Engineer: The target is Cx9C motif-containing protein 4, mitochondrial, from Pezizomycotina, and the binder is a nanobody. Both chains are numbered sequentially from the first residue shown.
Target sequence: MALERDLQTDPPCHPRALTGITDCLTRNGFDEAKCTRYVDALYECCQAFYKKNGDEATTVSCPKASLLRLKMEQREKAKQ
Starting nanobody: EVQLVESGGGLVQAGGSLRLSCVASGIIIGYRIMAWYRQPPGNERDWVATITPSITKYADSVKGRFTVSRDNAKNTLYLQMNSLEPEDTATYYCWDILFGIWGQGTLVTVSS

The two are predicted to dock like this:
Amino acid sequence: MALERDLQTDPPCHPRALTGITDCLTRNGFDEAKCTRYVDALYECCQAFYKKNGDEATTVSCPKASLLRLKMEQREKAKQ
Amino acid sequence: EVQLVESGGGLVQAGGSLRLSCVASGIIIGYRIMAWYRQPPGNERDWVATITPSITKYADSVKGRFTVSRDNAKNTLYLQMNSLEPEDTATYYCWDILFGIWGQGTLVTVSS
């Protein structure tokens, strides 16, 4: 399960914070609009990280839990 | 809380140089995918450059004239701008793509 694997990296969620989005940007001429799915993929991992470890936990891969919630809410509304 | 604060903008003559700074707090800038964007007066924001831990990429319009770098000890991203042209006049912003965080911007005006 890819999400569980990404939660177990050092630091947690690191593959989603760098590798996928860097490959996407490189393939797409650094056009960020073509790579927004990788932002969502990071946020999924970060949400799981805080659910498992509590909001006081940290990883350099993830925004703080409060910012994460705001950004995920904003992105969910934008899909309507 | 995460903040990005740009500085170093000002008035400069065509052909001149300027170095912009983006000081970060609440993140460790050396791990980030960071970008510079600029917004010319009355226009949309244009991509200038992106830096990752392994790659730096520039827009064609600035390639060879602008250099992005970072100083991890100061948690600061830099944009060195050389051979400035009036078309480089804009408010310059740093941007963290994954955290969705902009700075407030710093104005660069290039006079002919």
């Amino acid at each position: 399960m890819a999400l569980e694997r990404d939660l177990q990296t050092d630091p947690p969620c690191h593959p989603r914070a760098l590798t996928g989005i860097t490959d996407c940007l490189t393939r797409n001429g650094f056009d960020e609009a073509k790579c927004t799915r990788y932002v969502d993929a990071l946020y999924e991992c970060c949400q799981a990280f805080y659910k498992k470890n509590g909001d006081e936990a940290t990883t350099v891969s993830c925004p703080k839990a409060s910012l994460l919630r705001l950004k995920m809410e904003q992105r969910e509304k934008a899909k309507q | 809380e995460v903040q990005l604060v740009e500085s170093g903008g000002g008035l400069v003559q065509a052909g001149g140089s300027l170095r912009l700074s983006c000081v970060a707090s609440g993140i460790i800038i050396g791990y980030r995918i960071m970008a510079w964007y600029r917004q010319p007066p009355g226009n949309e924001r244009d991509w200038v450059a992106t830096i990752t831990p392994s790659i730096t990429k520039y827009a064609d319009s600035v390639k060879g004239r602008f250099t992005v770098s970072r100083d991890n000890a100061k948690n600061t991203l830099y944009l060195q701008m050389n051979s400035l042209e009036p078309e480089d006049t804009a408010t310059y912003y740093c941007w963290d793509i994954l955290f969705g965080i902009w700075g407030q911007g710093t104005l660069v005006t290039v006079s002919s």

Analyst: Structures and effects alike come from a prediction model's view of the interface, and no experiment has confirmed any of them.

Engineer: The first variant is I33G+I97N. In the starting design, binder Ile33 in CDR1 packs against target Leu18, and binder Ile97 in CDR3 packs against target Ile21 and Glu32. Beneficial, detrimental or neutral?

Analyst: Detrimental, by a large predicted margin, so the starting design remains the incumbent. The model finds no reliable placement for either Gly33 or Asn97. A likely reason is the loss of two greasy side chains from a largely nonpolar patch, though the pair cannot show which loss matters more.

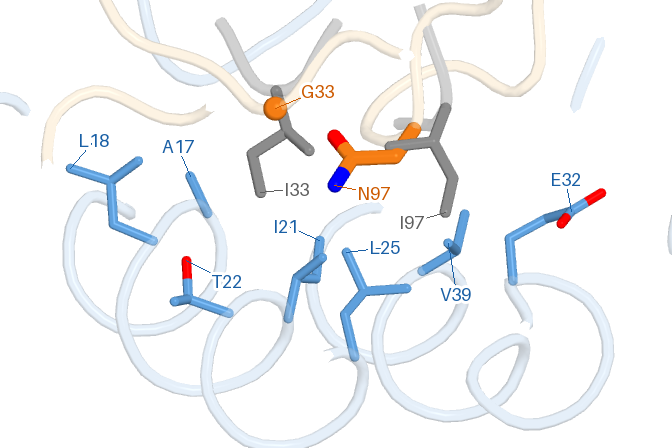
Close-up of I33G and I97N, with the old side chains gray, the new ones orange and target residues, including Leu18, Ile21 and Glu32, blue. In every panel, a dashed line is a polar contact in that particular model; the discussion ignores those that don't recur across predictions.

Engineer: Next is R32H, also in CDR1. The arginine's side chain hydrogen-bonds to the backbone of target Val60. Is this variant worse at binding than the incumbent?

Analyst: No, it is predicted to be far better, and it becomes the new incumbent. His32 keeps the hydrogen bond to the Val60 backbone. Elsewhere, Ile97 loses its packing on target Ile21, and Leu98 loses Ile21 and Val39. The contacts therefore don't explain the gain.

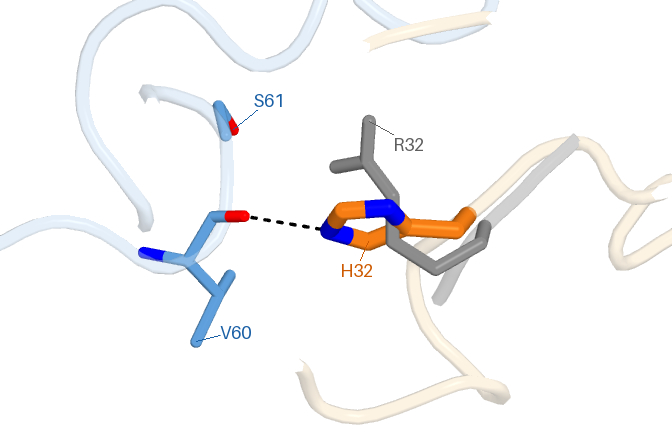
Close-up of R32H beside target residues Val60 and Ser61.

Engineer: On top of R32H, try I101S. Ile101, near the end of CDR3, lies loosely against target Leu67 and Lys71. Is this the better binder?

Analyst: No, it is predicted to be worse, and the incumbent stays. Ser101 keeps only a faint contact with Lys71 and none with Leu67. The small, polar serine probably offers too little nonpolar surface to replace the isoleucine.

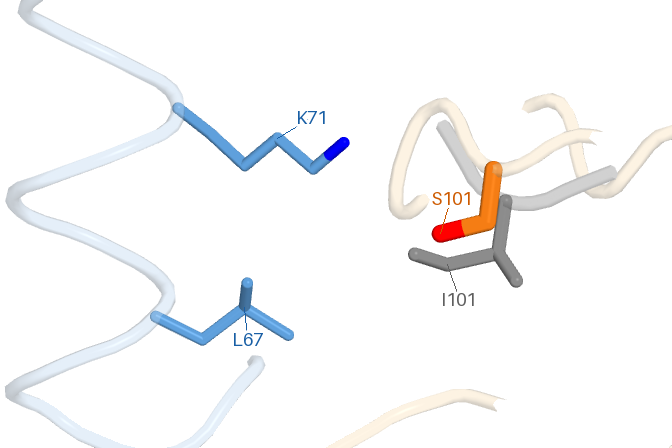
Close-up of I101S beside target residues Leu67 and Lys71.

Engineer: Now I97N alone. In the incumbent, Ile97 packs on target Glu32. How does the mutation affect the favourability of binding?

Analyst: It goes down sharply in the prediction, so the incumbent is unchanged. Asn97 has no dependable placement at the interface. With only one residue changed, the loss belongs to this mutation, probably because a polar amide is a poor substitute for a nonpolar side chain here.

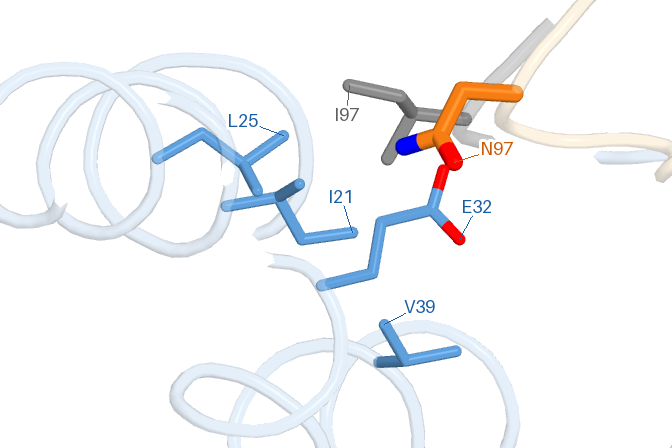
Close-up of I97N among target residues Ile21, Leu25, Glu32 and Val39.

Engineer: I28L comes next, in CDR1. Ile28 packs on target Val60. Does the variant raise, lower or preserve binding?

Analyst: It preserves it, according to the model, and the incumbent is kept. Leu28 makes only a glancing contact with Val60. Swapping one nonpolar side chain for another of similar size plausibly changes little at this spot.

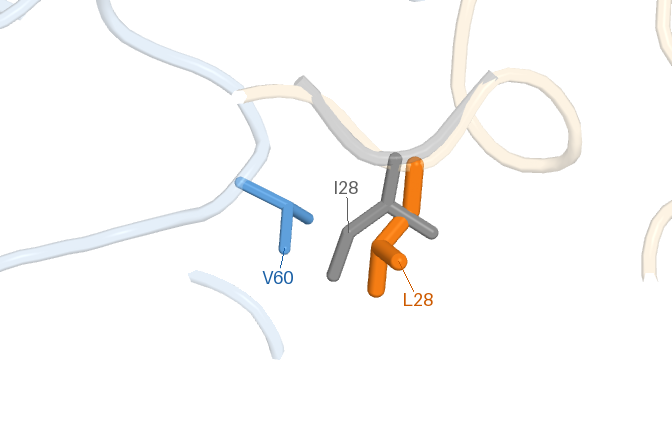
Close-up of I28L beside target residue Val60.

Engineer: Back to position 33, with I33D. In the incumbent, Ile33 packs on target Ile21. Which label fits?

Analyst: Neutral: the variant is predicted to be comparable, and the incumbent stays. Asp33 gives up the Ile21 packing and hydrogen-bonds to target Thr22 instead. Leu98 regains contact with Ile21, while Pro53 in CDR2 loses Leu18. The new polar contact may offset the lost nonpolar one.

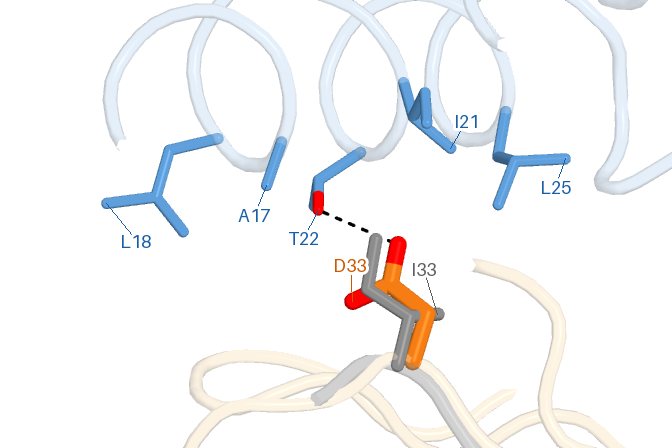
Close-up of I33D among target residues Ala17, Leu18, Ile21, Thr22 and Leu25.

Engineer: F99L is a CDR3 mutation. Phe99 packs across target Ser61, Cys62 and Pro63. Is the variant worse than the incumbent?

Analyst: Yes, it is predicted to be worse, so it isn't carried forward. Leu99 still packs on Pro63 but no longer on Ser61 or Cys62. Leucine lacks the broad aromatic ring, which probably accounts for the reduced coverage.

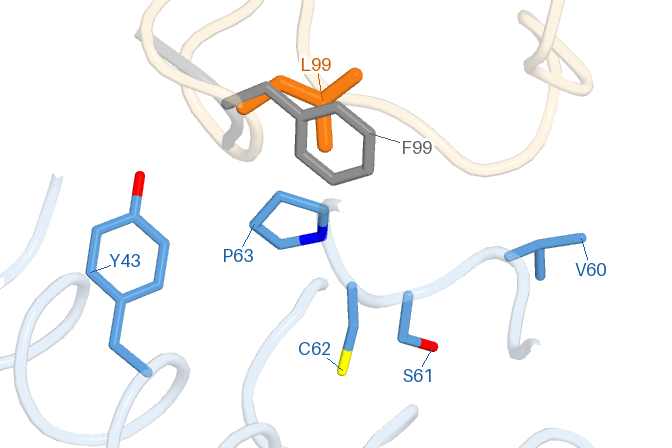
Close-up of F99L near target residues Tyr43, Val60, Ser61, Cys62 and Pro63.

Engineer: Consider Y31F+I97D. Tyr31 in CDR1 packs on target Val60, and Ile97 packs on target Glu32. Is this the better binder?

Analyst: No, it is predicted to be far worse, and the incumbent holds. Neither new side chain is placed with any certainty. Asp97 would bring a negative charge towards the negatively charged Glu32, a plausible source of trouble, but the pair doesn't separate that from the effect of Phe31.

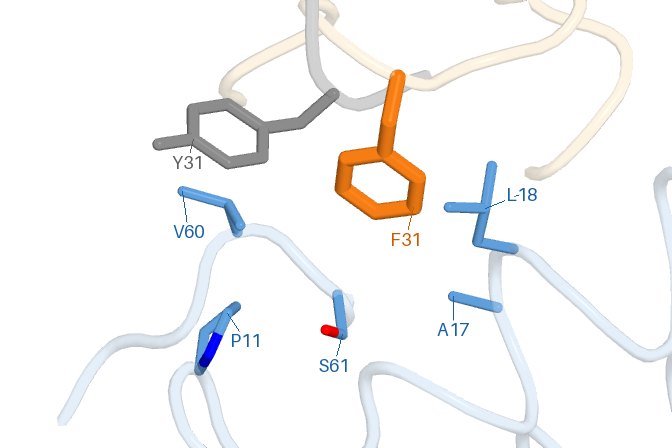
Close-up of Y31F near target residues Pro11, Ala17, Leu18, Val60 and Ser61.

Engineer: Next, I97L+L98N, neighbours in CDR3. Ile97 packs on target Glu32. Leu98 packs on target Ala17 and Leu42, and its backbone hydrogen-bonds to Tyr43. What happens to the favourability of binding?

Analyst: It goes up in the prediction, and this variant becomes the incumbent. Leu97 packs on both Ile21 and Glu32. Asn98 trades packing for a side-chain hydrogen bond to the backbone of Ala17, while its own backbone keeps the bond to Tyr43. Ile33 also gains contact with Leu25. A nonpolar residue at 97 beside a polar one at 98 seems to suit this site, but the credit can't be divided between them.

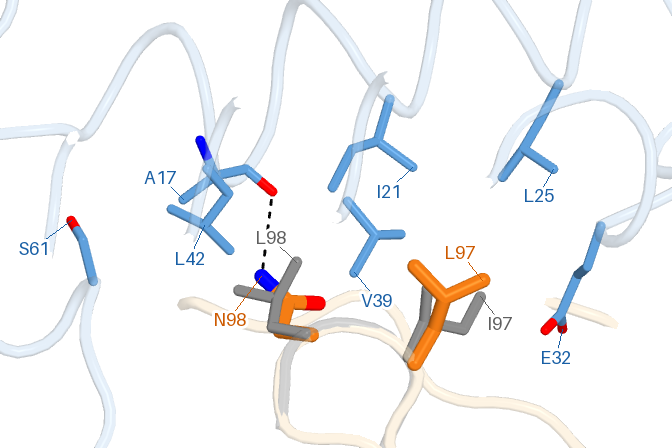
Close-up of I97L and L98N among target residues including Ala17, Ile21, Glu32 and Leu42.

Engineer: With those included, try I33L+T50A. Ile33 packs on target Leu18, Ile21 and Leu25, and Thr50 in CDR2 packs on target Phe30. Does binding rise, fall or hold?

Analyst: The model lowers it, by a wide margin, and the incumbent stays. Leu33 now packs on Thr22, Leu25 and Phe30, and Ala50 still reaches Phe30. Around them, Tyr37 moves its hydrogen bond from Glu32 to the Phe30 backbone, Lys57 gains Thr26, Ile55 loses Phe30 and Tyr31 loses Pro11. That reshuffling may be part of the cost, but neither mutation can be singled out.

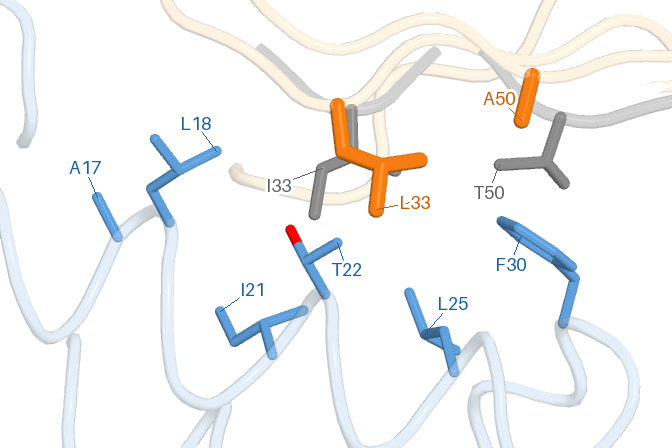
Close-up of I33L and T50A among target residues including Leu18, Ile21, Leu25 and Phe30.

Engineer: Another pair: I33H+K57G. Ile33 has the same three nonpolar neighbours as before, and Lys57 in CDR2 packs on target Phe30. Which label?

Analyst: Beneficial, by prediction, and the variant becomes the incumbent. His33 packs on Leu18, Ile21, Thr22 and Leu25, and its side chain hydrogen-bonds to Thr22 and to the backbones of Leu18 and Thr22. Gly57 only grazes Phe30. Leu97 swaps Ile21 for Leu25 and Val39, Ile55 gains Thr22 and Tyr31 loses Pro11. Histidine can combine packing with hydrogen bonding, which may explain the gain, though the effect of K57G isn't isolated.

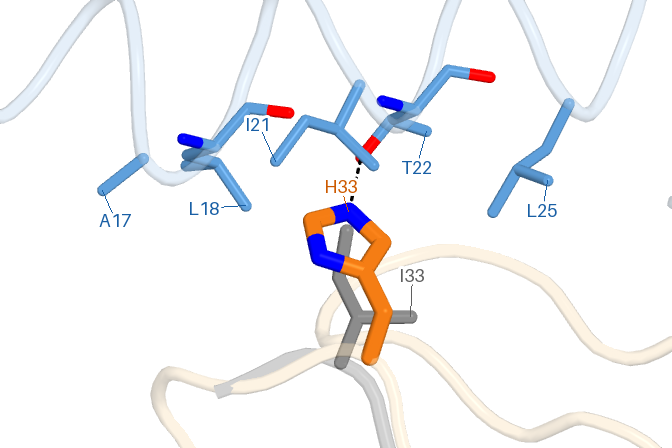
Close-up of I33H among target residues Ala17, Leu18, Ile21, Thr22 and Leu25.

Engineer: From there, G57L+N98V. Gly57 just grazes target Phe30. Asn98 hydrogen-bonds to the Ala17 backbone through its side chain and to Tyr43 through its backbone. Is the variant worse than the incumbent?

Analyst: Yes, far worse in the prediction, so the incumbent remains. The model is unsure where either new side chain goes. Valine cannot supply asparagine's side-chain hydrogen bond, which may contribute, but Leu57 could be responsible too.

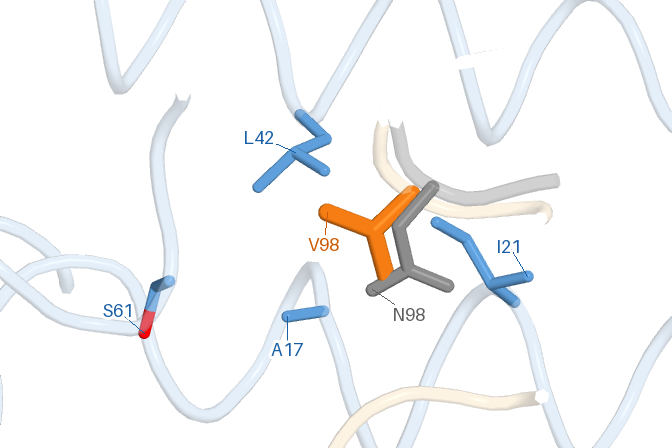
Close-up of N98V among target residues Ala17, Ile21, Leu42 and Ser61.

Engineer: L97S is a single mutation. Leu97 packs on target Leu25, Glu32 and Val39. Is this the better binder?

Analyst: No, it is predicted to be far worse, and the incumbent stands. Ser97 hydrogen-bonds to Glu32 but loses the packing. His33 also loses its bond to the Leu18 backbone, Tyr37 its bond to Glu32, and Ile55 its contact with Thr22. One new polar contact apparently doesn't repay the loss of leucine's nonpolar bulk.

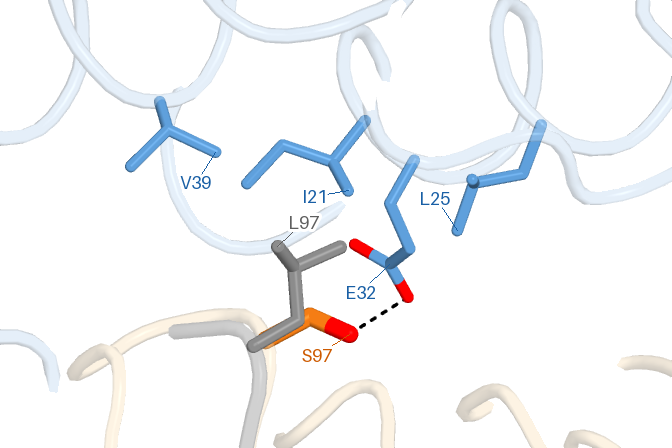
Close-up of L97S among target residues Ile21, Leu25, Glu32 and Val39.

Engineer: I55M is in CDR2. Ile55 packs on target Thr22 and Phe30. How is the favourability of binding affected?

Analyst: It is essentially unaffected in the model, and the incumbent is retained. Met55 packs on Thr26 instead, and His33 loses its bond to the Leu18 backbone. Methionine is also nonpolar, which may be enough at this position.

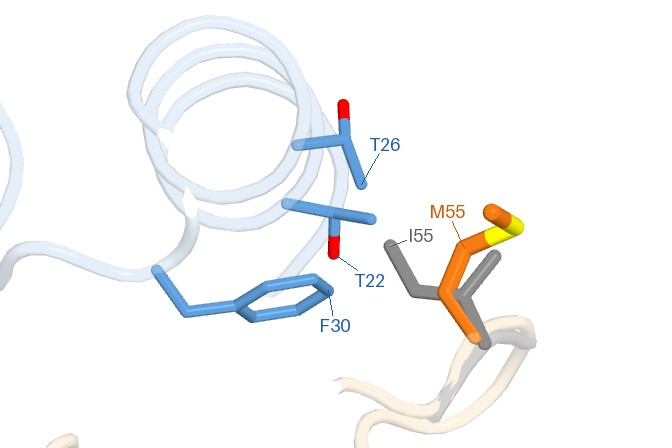
Close-up of I55M among target residues Thr22, Thr26 and Phe30.

Engineer: Now H33I+I55L. His33 has its packing and hydrogen bonds around target Leu18, Ile21, Thr22 and Leu25, and Ile55 packs on Thr22 and Phe30. Is binding raised, lowered or preserved?

Analyst: Lowered, the model predicts, so the incumbent is kept. Ile33 packs only on Ile21 and Leu25, without hydrogen bonds. Leu55 covers Thr22, Thr26 and Phe30. Thr52 gains Thr22, Trp95 gains packing on Glu32, and Leu97 exchanges Leu25 for Ile21. The lost histidine bonds are a plausible cause, though the pair leaves this unproven.

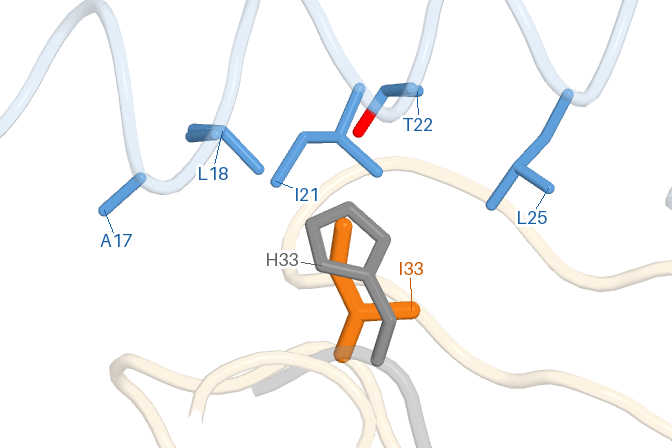
Close-up of H33I among target residues Ala17, Leu18, Ile21, Thr22 and Leu25.

Engineer: T56V is also in CDR2, where Thr56 has only a marginal contact with target Phe30. Which label?

Analyst: Neutral, as predicted, with no change of incumbent. Val56 has the same marginal contact. The two side chains are similar in size, and the position sits at the edge of the interface, so a small effect is unsurprising.

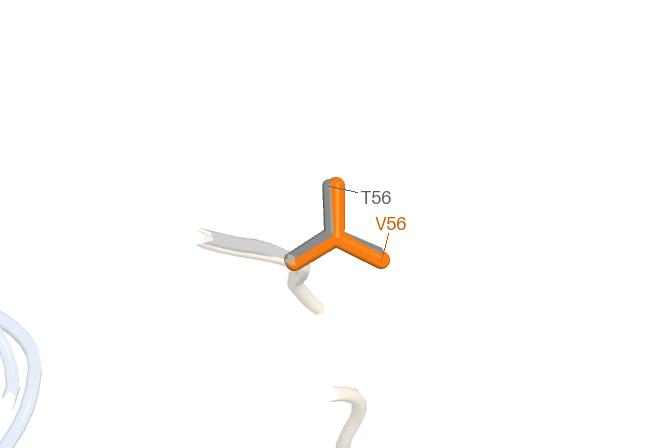
Close-up of T56V, with no target residue near enough to be drawn.

Engineer: What about T56I+N98L? Thr56 is still marginal, and Asn98 still has its side-chain bond to the Ala17 backbone and its backbone bond to Tyr43. Is this worse than the incumbent?

Analyst: Yes, it is predicted to be far worse, and the incumbent stays. Ile56 remains marginal. Leu98 packs on Leu42 and keeps the backbone bond to Tyr43, but loses the one to Ala17. His33 loses its bonds to the Leu18 and Thr22 backbones and its packing on Thr22, while His32 gains a bond to the Val60 backbone. Losing asparagine's polar group may matter most, but T56I isn't tested separately.

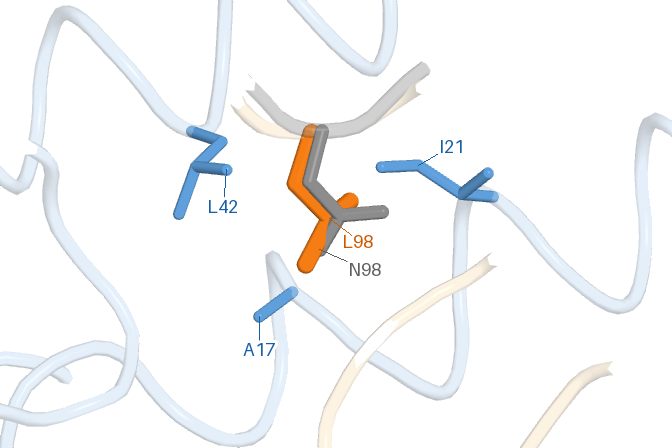
Close-up of N98L among target residues Ala17, Ile21 and Leu42.

Engineer: And H33I+N98L, which restores the starting residues at both positions? His33 and Asn98 have the contacts already described. Is it the better binder?

Analyst: No, it is predicted to be far worse, and the incumbent is unchanged. Ile33 packs on Leu18 and Ile21. Leu98 packs on Leu18 and Leu42 and keeps its backbone bond to Tyr43. Tyr31 gains Pro11 and His14, His32 gains the Val60 backbone, and Leu97 loses Val39. The extra packing apparently doesn't make up for the polar contacts lost at 33 and 98, whose shares remain unknown.

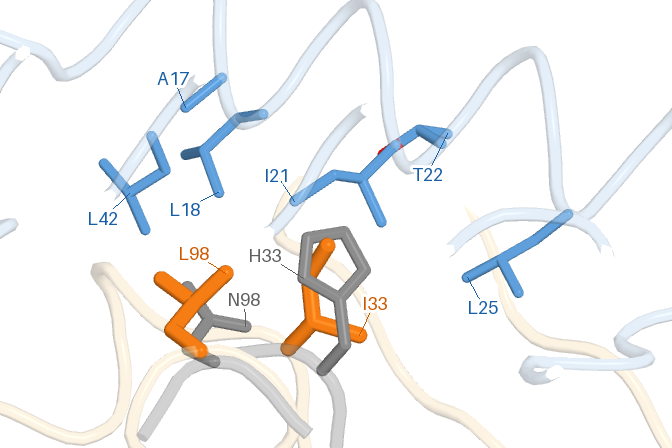
Close-up of H33I and N98L among target residues including Leu18, Ile21, Thr22 and Leu42.

Engineer: Which design is the overall best?

Analyst: The incumbent carrying R32H+I33H+K57G+I97L+L98N, which is predicted to bind far better than the starting design.
Final nanobody: EVQLVESGGGLVQAGGSLRLSCVASGIIIGYHHMAWYRQPPGNERDWVATITPSITGYADSVKGRFTVSRDNAKNTLYLQMNSLEPEDTATYYCWDLNFGIWGQGTLVTVSS

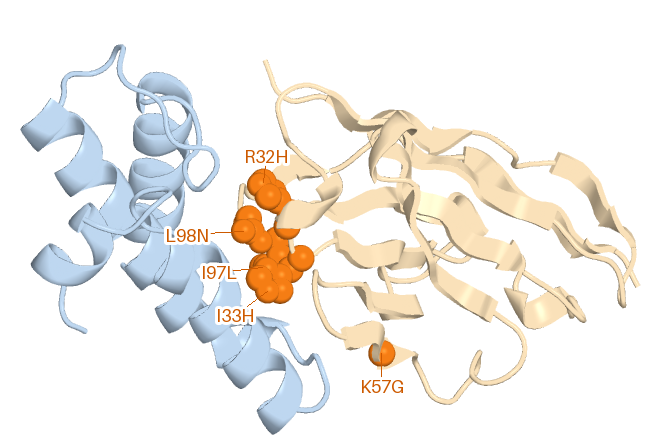
The whole predicted complex, target pale blue and binder pale orange, with the side chains that differ from the start shown as orange spheres.

Engineer: So what does this target want from a binder?

Analyst: The predictions favor a nonpolar core at binder position 97, with leucine in the best design, set against target Leu25, Glu32 and Val39. Asparagine and serine each fail there alone, and aspartate fails in a pair. Next to it, position 98 favors asparagine, which reaches the Ala17 backbone. Valine and leucine do badly there in the later designs, though always alongside another mutation.

Position 33 favors a side chain that can both pack and hydrogen-bond around Leu18 and Thr22. Histidine fits, but its support comes from paired mutations, and aspartate merely matched isoleucine in an earlier design. Position 99 wants phenylalanine's broad ring over Ser61, Cys62 and Pro63, and position 101 wants a nonpolar side chain near Leu67. At 32, histidine is strongly favored over arginine, for reasons the contacts don't reveal.

Positions 28, 55 and 56 tolerate the similar-sized swaps tested singly, so they offer freedom more than gain. Glycine at 57 is acceptable alongside His33, but its own contribution is unknown. Tyr37 and Trp95, which hydrogen-bond to Glu32, and Trp47, which packs on Phe30, were never varied; keeping them is the cautious choice. Above all, avoid putting polar or negatively charged groups at 97, and don't assume that one new hydrogen bond pays for lost nonpolar packing.